# Minibinder mutations against TusA

The target is the bacterial sulfurtransferase TusA.

Target sequence: MSEDLKNLQSDLVVDARGTACPGPLLAAKKAIGDIESGEIMEILSADEGTKNDIPRWCEKVGHEYLGFVDEDSFSRLFLRKE

Starting minibinder sequence: EPPNSPADADEILDDLFDFLDFILEEVEKNIDPAIIDEAKRRFPKTSGVVDMVYRDVVADVRARQ

Modelled complex:
């Protein structure tokens, strides 16, 4: 139930589709100040490197990486702000 | 970012995180193109994206002022 990311309600959606590295990571870093501790950010990215960048960033700064959901042409990545 | 090995990729990514923190913080303090040259000196592995990232961050800061 709690791991069904497809149905997860995000508090902020960051649409970084159409950008290449480091665009999706930059967009996430710019937007993280717009949510509060414990809230969920969803990042939309068509760049496969984002699947490595976001978990590593979360690990470094202390955010909780929740995982990703693949769509046809992009991925939805979810994190919870520490 | 064409890494030769997983360790090289990790090192490049760590440099990228530090670069992004630096540029976001410095441009927020003062919009100054000298930040570009300093970023290239401090984070040489990310120098290829510094100009693009600087312009993007400046645009965001200006939109909030």
């Amino acid at each position: 139930m709690s791991e069904d990311l497809k149905n997860l309600q995000s508090d902020l959606v960051v649409d970084a589709r159409g950008t290449a590295c480091p665009g999706p990571l930059l967009a996430a870093k710019k937007a993280i100040g717009d949510i509060e501790s414990g809230e969920i950010m969803e990042i939309l990215s068509a760049d496969e490197g984002t699947k490595n960048d976001i978990p590593r960033w979360c690990e470094k700064v202390g955010h909780e990486y929740l995982g990703f959901v693949d769509e046809d042409s992009f991925s939805r990545l979810f994190l919870r702000k520490e | 970012e064409p890494p030769n090995s997983p360790a090289d990729a990790d090192e490049i990514l760590d440099d990228l995180f530090d670069f992004l923190d630096f540029i976001l913080e410095e441009v927020e303090k003062n919009i100054d193109p000298a930040i570009i040259d300093e970023a290239k000196r401090r984070f040489p592995k990310t120098s290829g994206v510094v100009d693009m990232v600087y312009r993007d961050v400046v645009a965001d800061v200006r939109a909030r002022q």

Every structure and outcome described here is a computed prediction, with no measurement behind it.

## F17I

The binder mutation F17I ranks higher than the starting design and becomes the current lead. F17, in helix 1, lies against the target's L25, R56, W57 and K60. Isoleucine gives up L25 but keeps the others. Elsewhere, binder L20 gains contact with target L26, while binder D10 loses its packing and salt bridge with target R56. A smaller, branched hydrophobe may fit more easily among the tryptophan ring and the long arginine and lysine side chains.

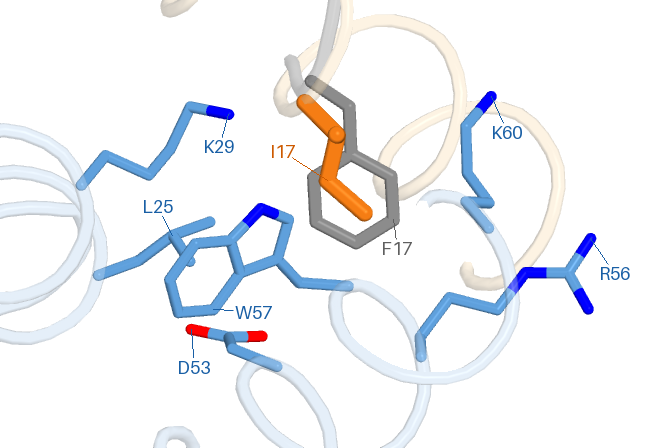
F17I, with the old side chain in gray, the new one in orange and target residues, including L25, R56, W57 and K60, in blue. Each close-up shows one of several predicted models, with close polar atoms joined by dashes; the text counts only contacts that most of the models share.

## E1I and D56S

Together, E1I and D56S rank lower than the current lead. At the binder's N terminus, E1 touches target C21, whereas isoleucine finds no lasting partner. In helix 3, binder D56 rests against target L26 and forms a salt bridge with K30; the neutral serine only grazes them. Losing the charge pair is a plausible cost, but the two mutations cannot be judged separately.

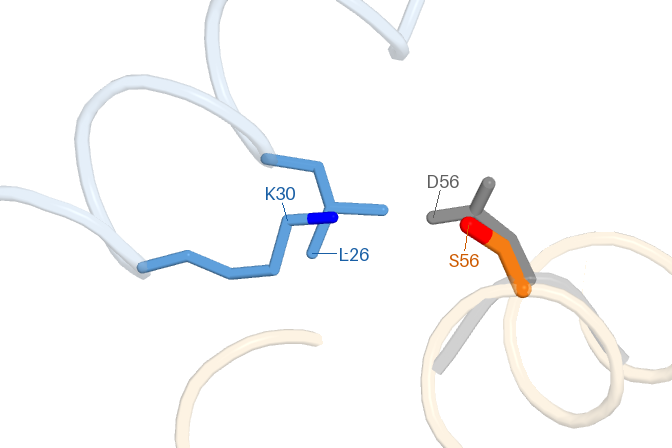
D56S beside target L26 and K30.

## L13W and L24R

The mutant carrying L13W and L24R, both in helix 1, ranks far lower. Tryptophan keeps the contacts of L13 with target D53 and R56. Arginine gives up the packing of L24 against target L26 and K29 and merely brushes K30. Binder L20 and V57 also lose target L26, although binder R64 gains a hydrogen bond to the backbone of target K30. A positive charge near the target's lysines may be unfavorable, and the tryptophan's bulk could contribute too.

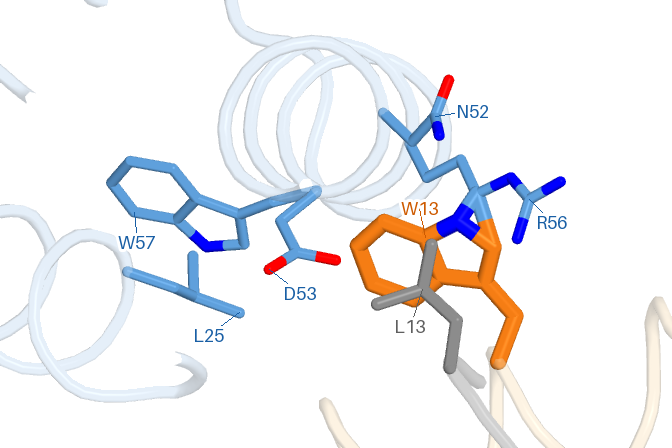
L13W with target L25, N52, D53, R56 and W57.

## D8E

D8E leaves the ranking about the same and is not kept. Neither aspartate nor glutamate at this early position in helix 1 maintains contact with the target. Adding a methylene group while preserving the charge would be expected to matter little here.

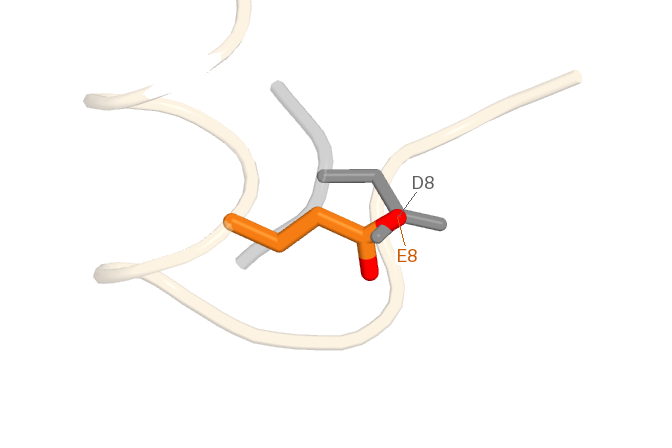
D8E, with no target residue near enough to be drawn.

## F19M

With F19M the design ranks higher, so the current lead now carries F17I and F19M. Neither side chain at this helix 1 position engages the target consistently, although binder L13 gains contact with target N52. The flexible methionine might let the helix settle differently, but direct contacts do not explain the gain.

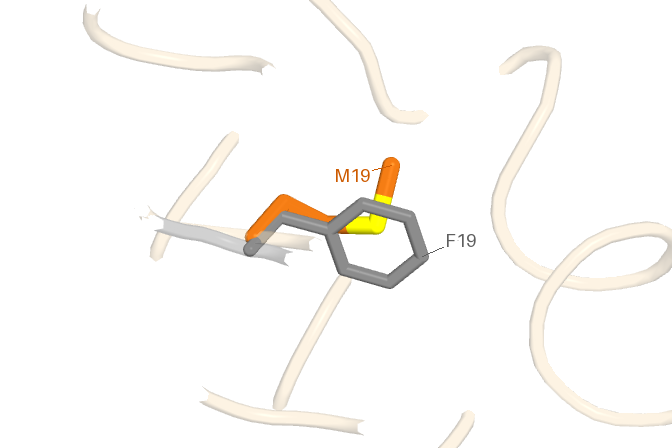
F19M, with no target residue within drawing distance.

## L16R

L16R ranks lower than the current lead. In helix 1, leucine sits against the target's nonpolar P22 and L25. Arginine keeps P22, loses L25, reaches target C21 and forms a salt bridge with target D53. The new charge pair apparently fails to compensate for replacing a hydrophobic side chain, perhaps because arginine must shed water to enter the interface.

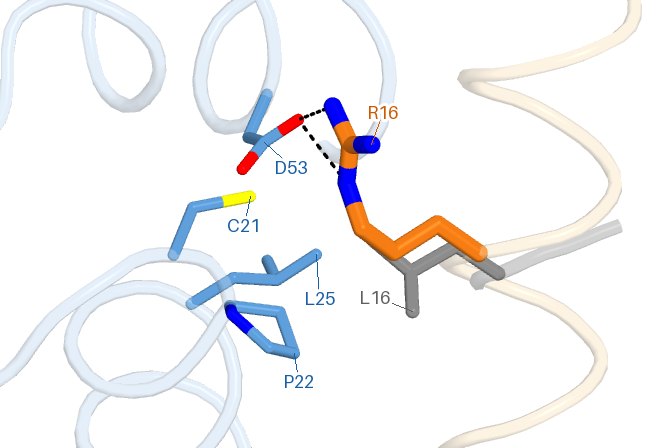
L16R among target C21, P22, L25 and D53.

## L16D and D56I

Combining L16D with D56I puts the mutant far lower in the ranking. In the current lead, binder L16 meets target P22 and L25, while binder D56 touches target L26 and pairs with K30. The mutant cannot be placed reliably on the target, so its contacts are unknown. Chemically, one mutation brings charge to a nonpolar patch and the other removes a lysine's partner; either could be costly.

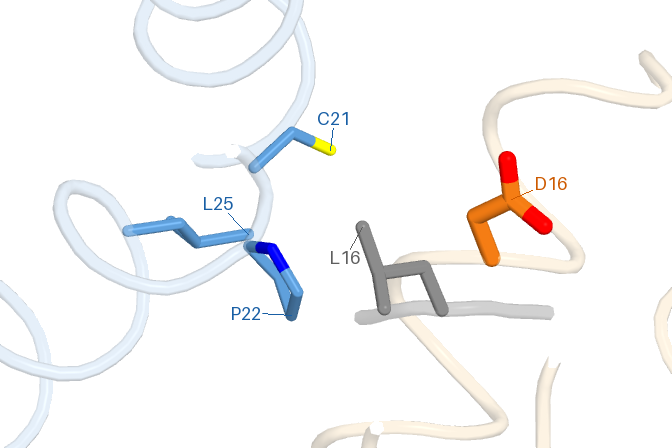
L16D with target C21, P22 and L25.

## I17F and A63K

I17F with A63K ranks lower. The restored phenylalanine regains target L25, and binder D10 again pairs with target R56. However, binder D14 loses its salt bridge to that arginine, binder L13 loses target N52, and binder L20 loses target P22. Position 63, in helix 3, has no stable target contact as alanine or lysine. The result agrees with the earlier preference for I17, though a contribution from A63K cannot be excluded.

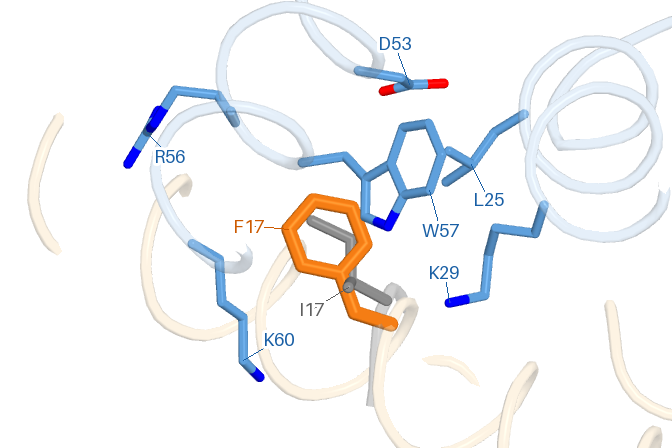
I17F near target L25, R56, W57 and K60.

## L20F

L20F ranks far lower than the current lead. From helix 1, L20 spans the target's P22, L25, L26 and K29. Phenylalanine keeps L26 and K29 and adds K30, but leaves P22 and L25. The disturbance spreads along the helix: binder L13, L16 and I17 lose target N52, L25 and R56, respectively. The rigid ring seems too large to fit without displacing its neighbors.

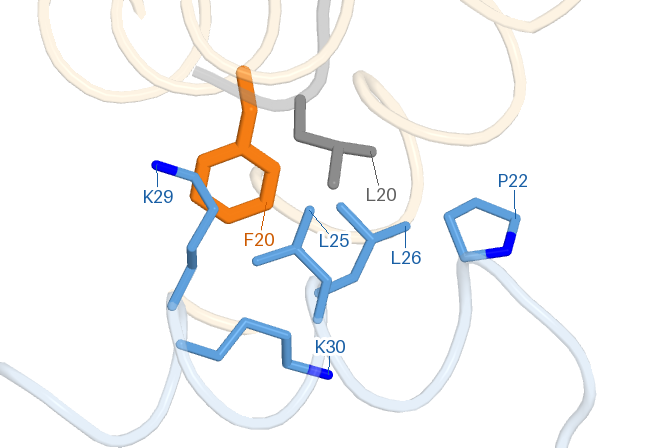
L20F with target P22, L25, L26, K29 and K30.

## L20A

The L20A mutant also ranks far lower. Alanine retains target K29 but no longer reaches P22, L25 or L26. Binder V53 gains target L26, while binder V49 loses target P22. A methyl group probably leaves much of this hydrophobic surface uncovered.

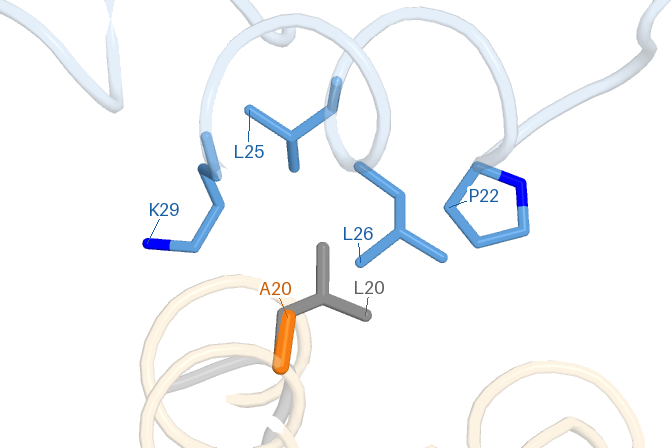
L20A beside target P22, L25, L26 and K29.

## L20V

L20V ranks lower, so the current lead keeps its leucine. Valine touches target L26 and K29 but misses P22 and L25. Phenylalanine, alanine and valine all lose those same partners, which suggests that hydrophobicity alone is insufficient and that leucine's length and shape matter.

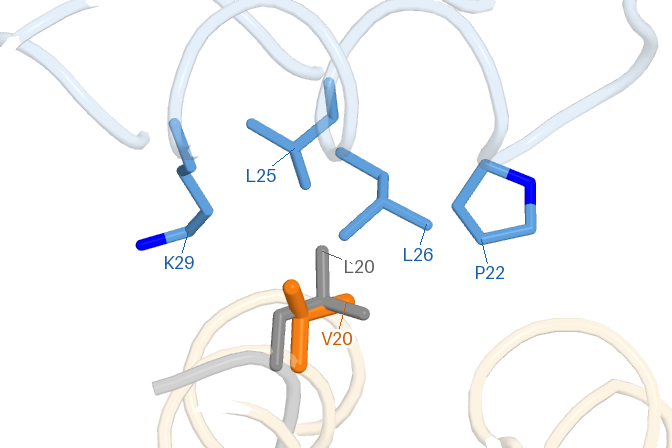
L20V near target P22, L25, L26 and K29.

## D14W and L16V

The pair D14W and L16V ranks far lower. In the current lead, binder D14 in helix 1 forms salt bridges with target R56 and K60, and binder L16 covers target P22 and L25. The mutant's position on the target is too uncertain to assign contacts. Tryptophan cannot make those salt bridges and valine has less reach than leucine, but their shares of the loss are unknown.

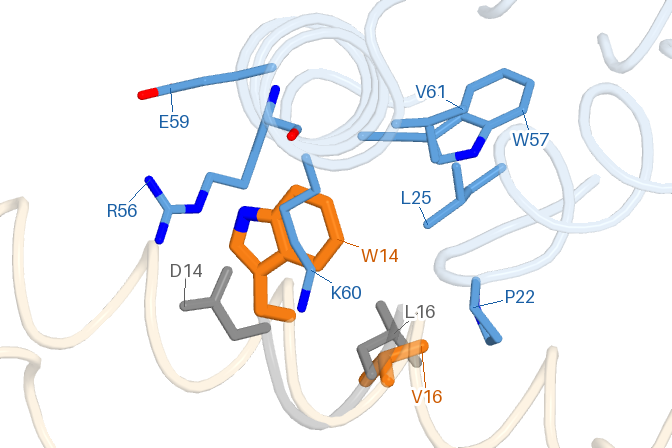
D14W and L16V, laid onto the earlier design's pose, with target residues including P22, L25, R56 and K60.

## L24D

With L24D, the design ranks far lower. Binder L24 lies against target L26, K29 and K30, and aspartate exchanges this packing for a salt bridge with K29. Binder L13, L16 and L20 also lose target N52, L25 and P22, respectively. Lysine has a long hydrocarbon stem as well as a charged tip, and this site seems to favor covering the stems. That reading also fits the earlier mutant containing L24R.

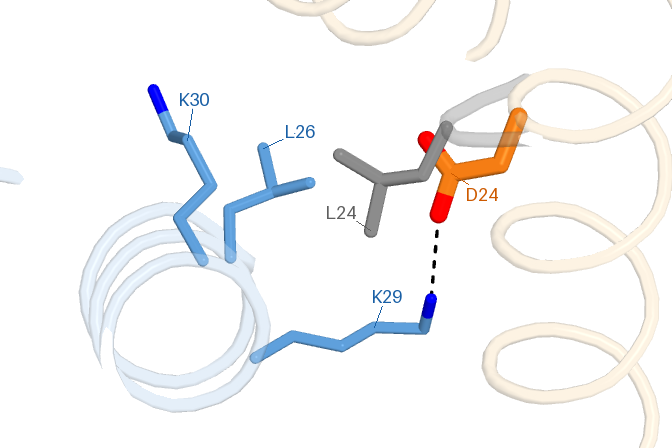
L24D beside target L26, K29 and K30.

## V53Y

V53Y ranks far lower than the current lead. In helix 3, valine touches target P22, and tyrosine reaches both P22 and L26. Meanwhile, binder L13 loses target N52 and binder L16 loses target L25. The larger side chain may make its extra contact at the expense of the fit of helix 1.

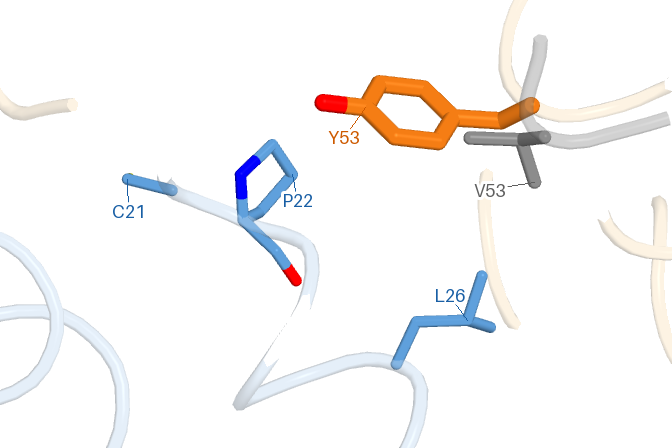
V53Y with target C21, P22 and L26.

## D10E

D10E ranks about level with the current lead and is not carried forward. In helix 1, D10 makes only glancing contact with target R56, and glutamate has no persistent partner. An acid here appears to contribute little to the interface at either length.

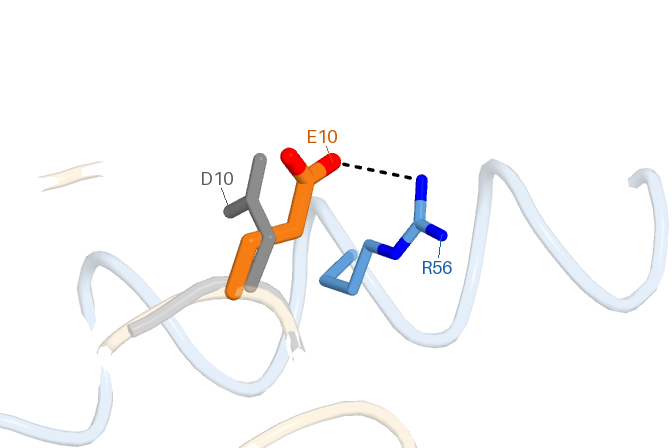
D10E near target R56.

## D10L and K45R

The mutant with D10L and K45R ranks higher, and both mutations join the current lead. Leucine only skims target R56, as aspartate does. Position 45, in a binder loop, holds no regular target contact as lysine or arginine. Binder L13 loses target N52, and binder L16 loses target L25. These contacts do not account for the improvement. Leucine generally favors a helix more than aspartate does, which might help, but neither mutation can be credited alone.

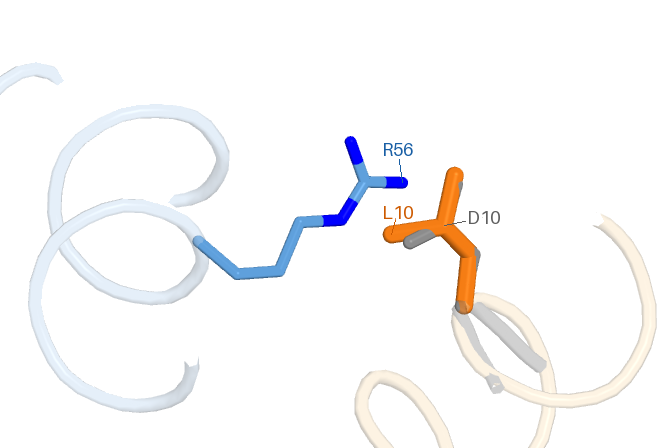
D10L beside target R56.

## D8E with L10 and R45 present

Made in the new current lead, D8E again ranks about the same and is left out. Neither side chain at position 8 stays in contact with the target. Binder D14 loses its salt bridge with target K60, suggesting that this particular pairing can lapse at little cost.

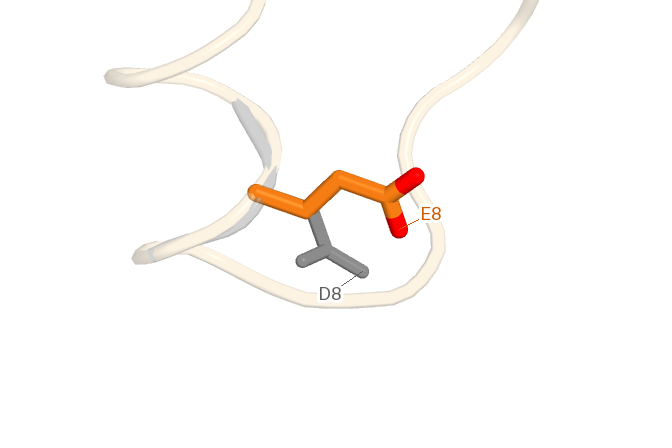
D8E, with no target residue close enough to appear.

## L13D

L13D ranks far lower than the current lead. Leucine rests against target D53 and R56. Aspartate still touches R56 but brings its negative charge close to that of D53, and binder D14 loses its salt bridge with target K60. Since the same bridge disappears in the preceding mutant with little effect, charge repulsion and the loss of leucine's nonpolar surface are the likelier causes.

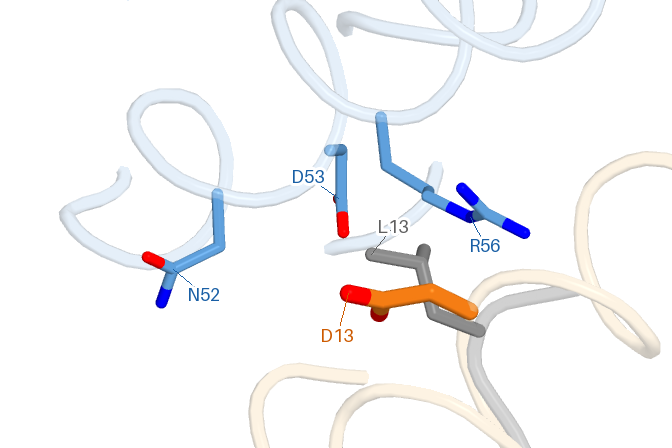
L13D with target N52, D53 and R56.

## The final design

The best design overall carries D10L, F17I, F19M and K45R. It ranks far higher than the start, and its interface is predicted with confidence.

Final sequence: EPPNSPADALEILDDLIDMLDFILEEVEKNIDPAIIDEAKRRFPRTSGVVDMVYRDVVADVRARQ

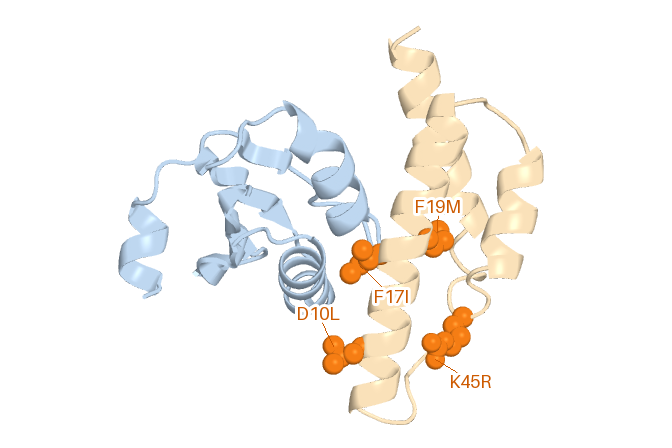
The whole final complex, with the target in pale blue, the binder in pale orange and the side chains that differ from the start as orange spheres.

## What TusA wants from a binder

The predictions favor a hydrophobic stripe along binder helix 1, made of L13, L16, I17, L20 and L24. L20 spans target P22, L25, L26 and K29, and leucine outranks both the larger and the smaller replacements tried. L13 meets target D53 and R56, L16 meets target P22, and L24 covers target L26, K29 and K30. At position 17, isoleucine is preferred to phenylalanine against target R56, W57 and K60.

Beside this stripe, the favored design sets acids against the target's basic residues: binder D14 pairs with target R56 and K60, D18 with target K60, D21 with target K29, and D56 with target K30. Binder V49 and M52 add packing at target P22, as V57 does at target L26. M19 and the combination of L10 and R45 are also favored in the binder, for reasons the contacts leave open.

The predictions argue against charge within the stripe, as in L13D, L16R and L24D, even when a new salt bridge forms. They also disfavor the aromatic replacements tried at binder positions 20 and 53. Keeping binder D14 and D56 is prudent, although their removal is tested only alongside other mutations. Overall, the predictions favor medium-sized aliphatic side chains at the center of the interface and complementary charges along its edges.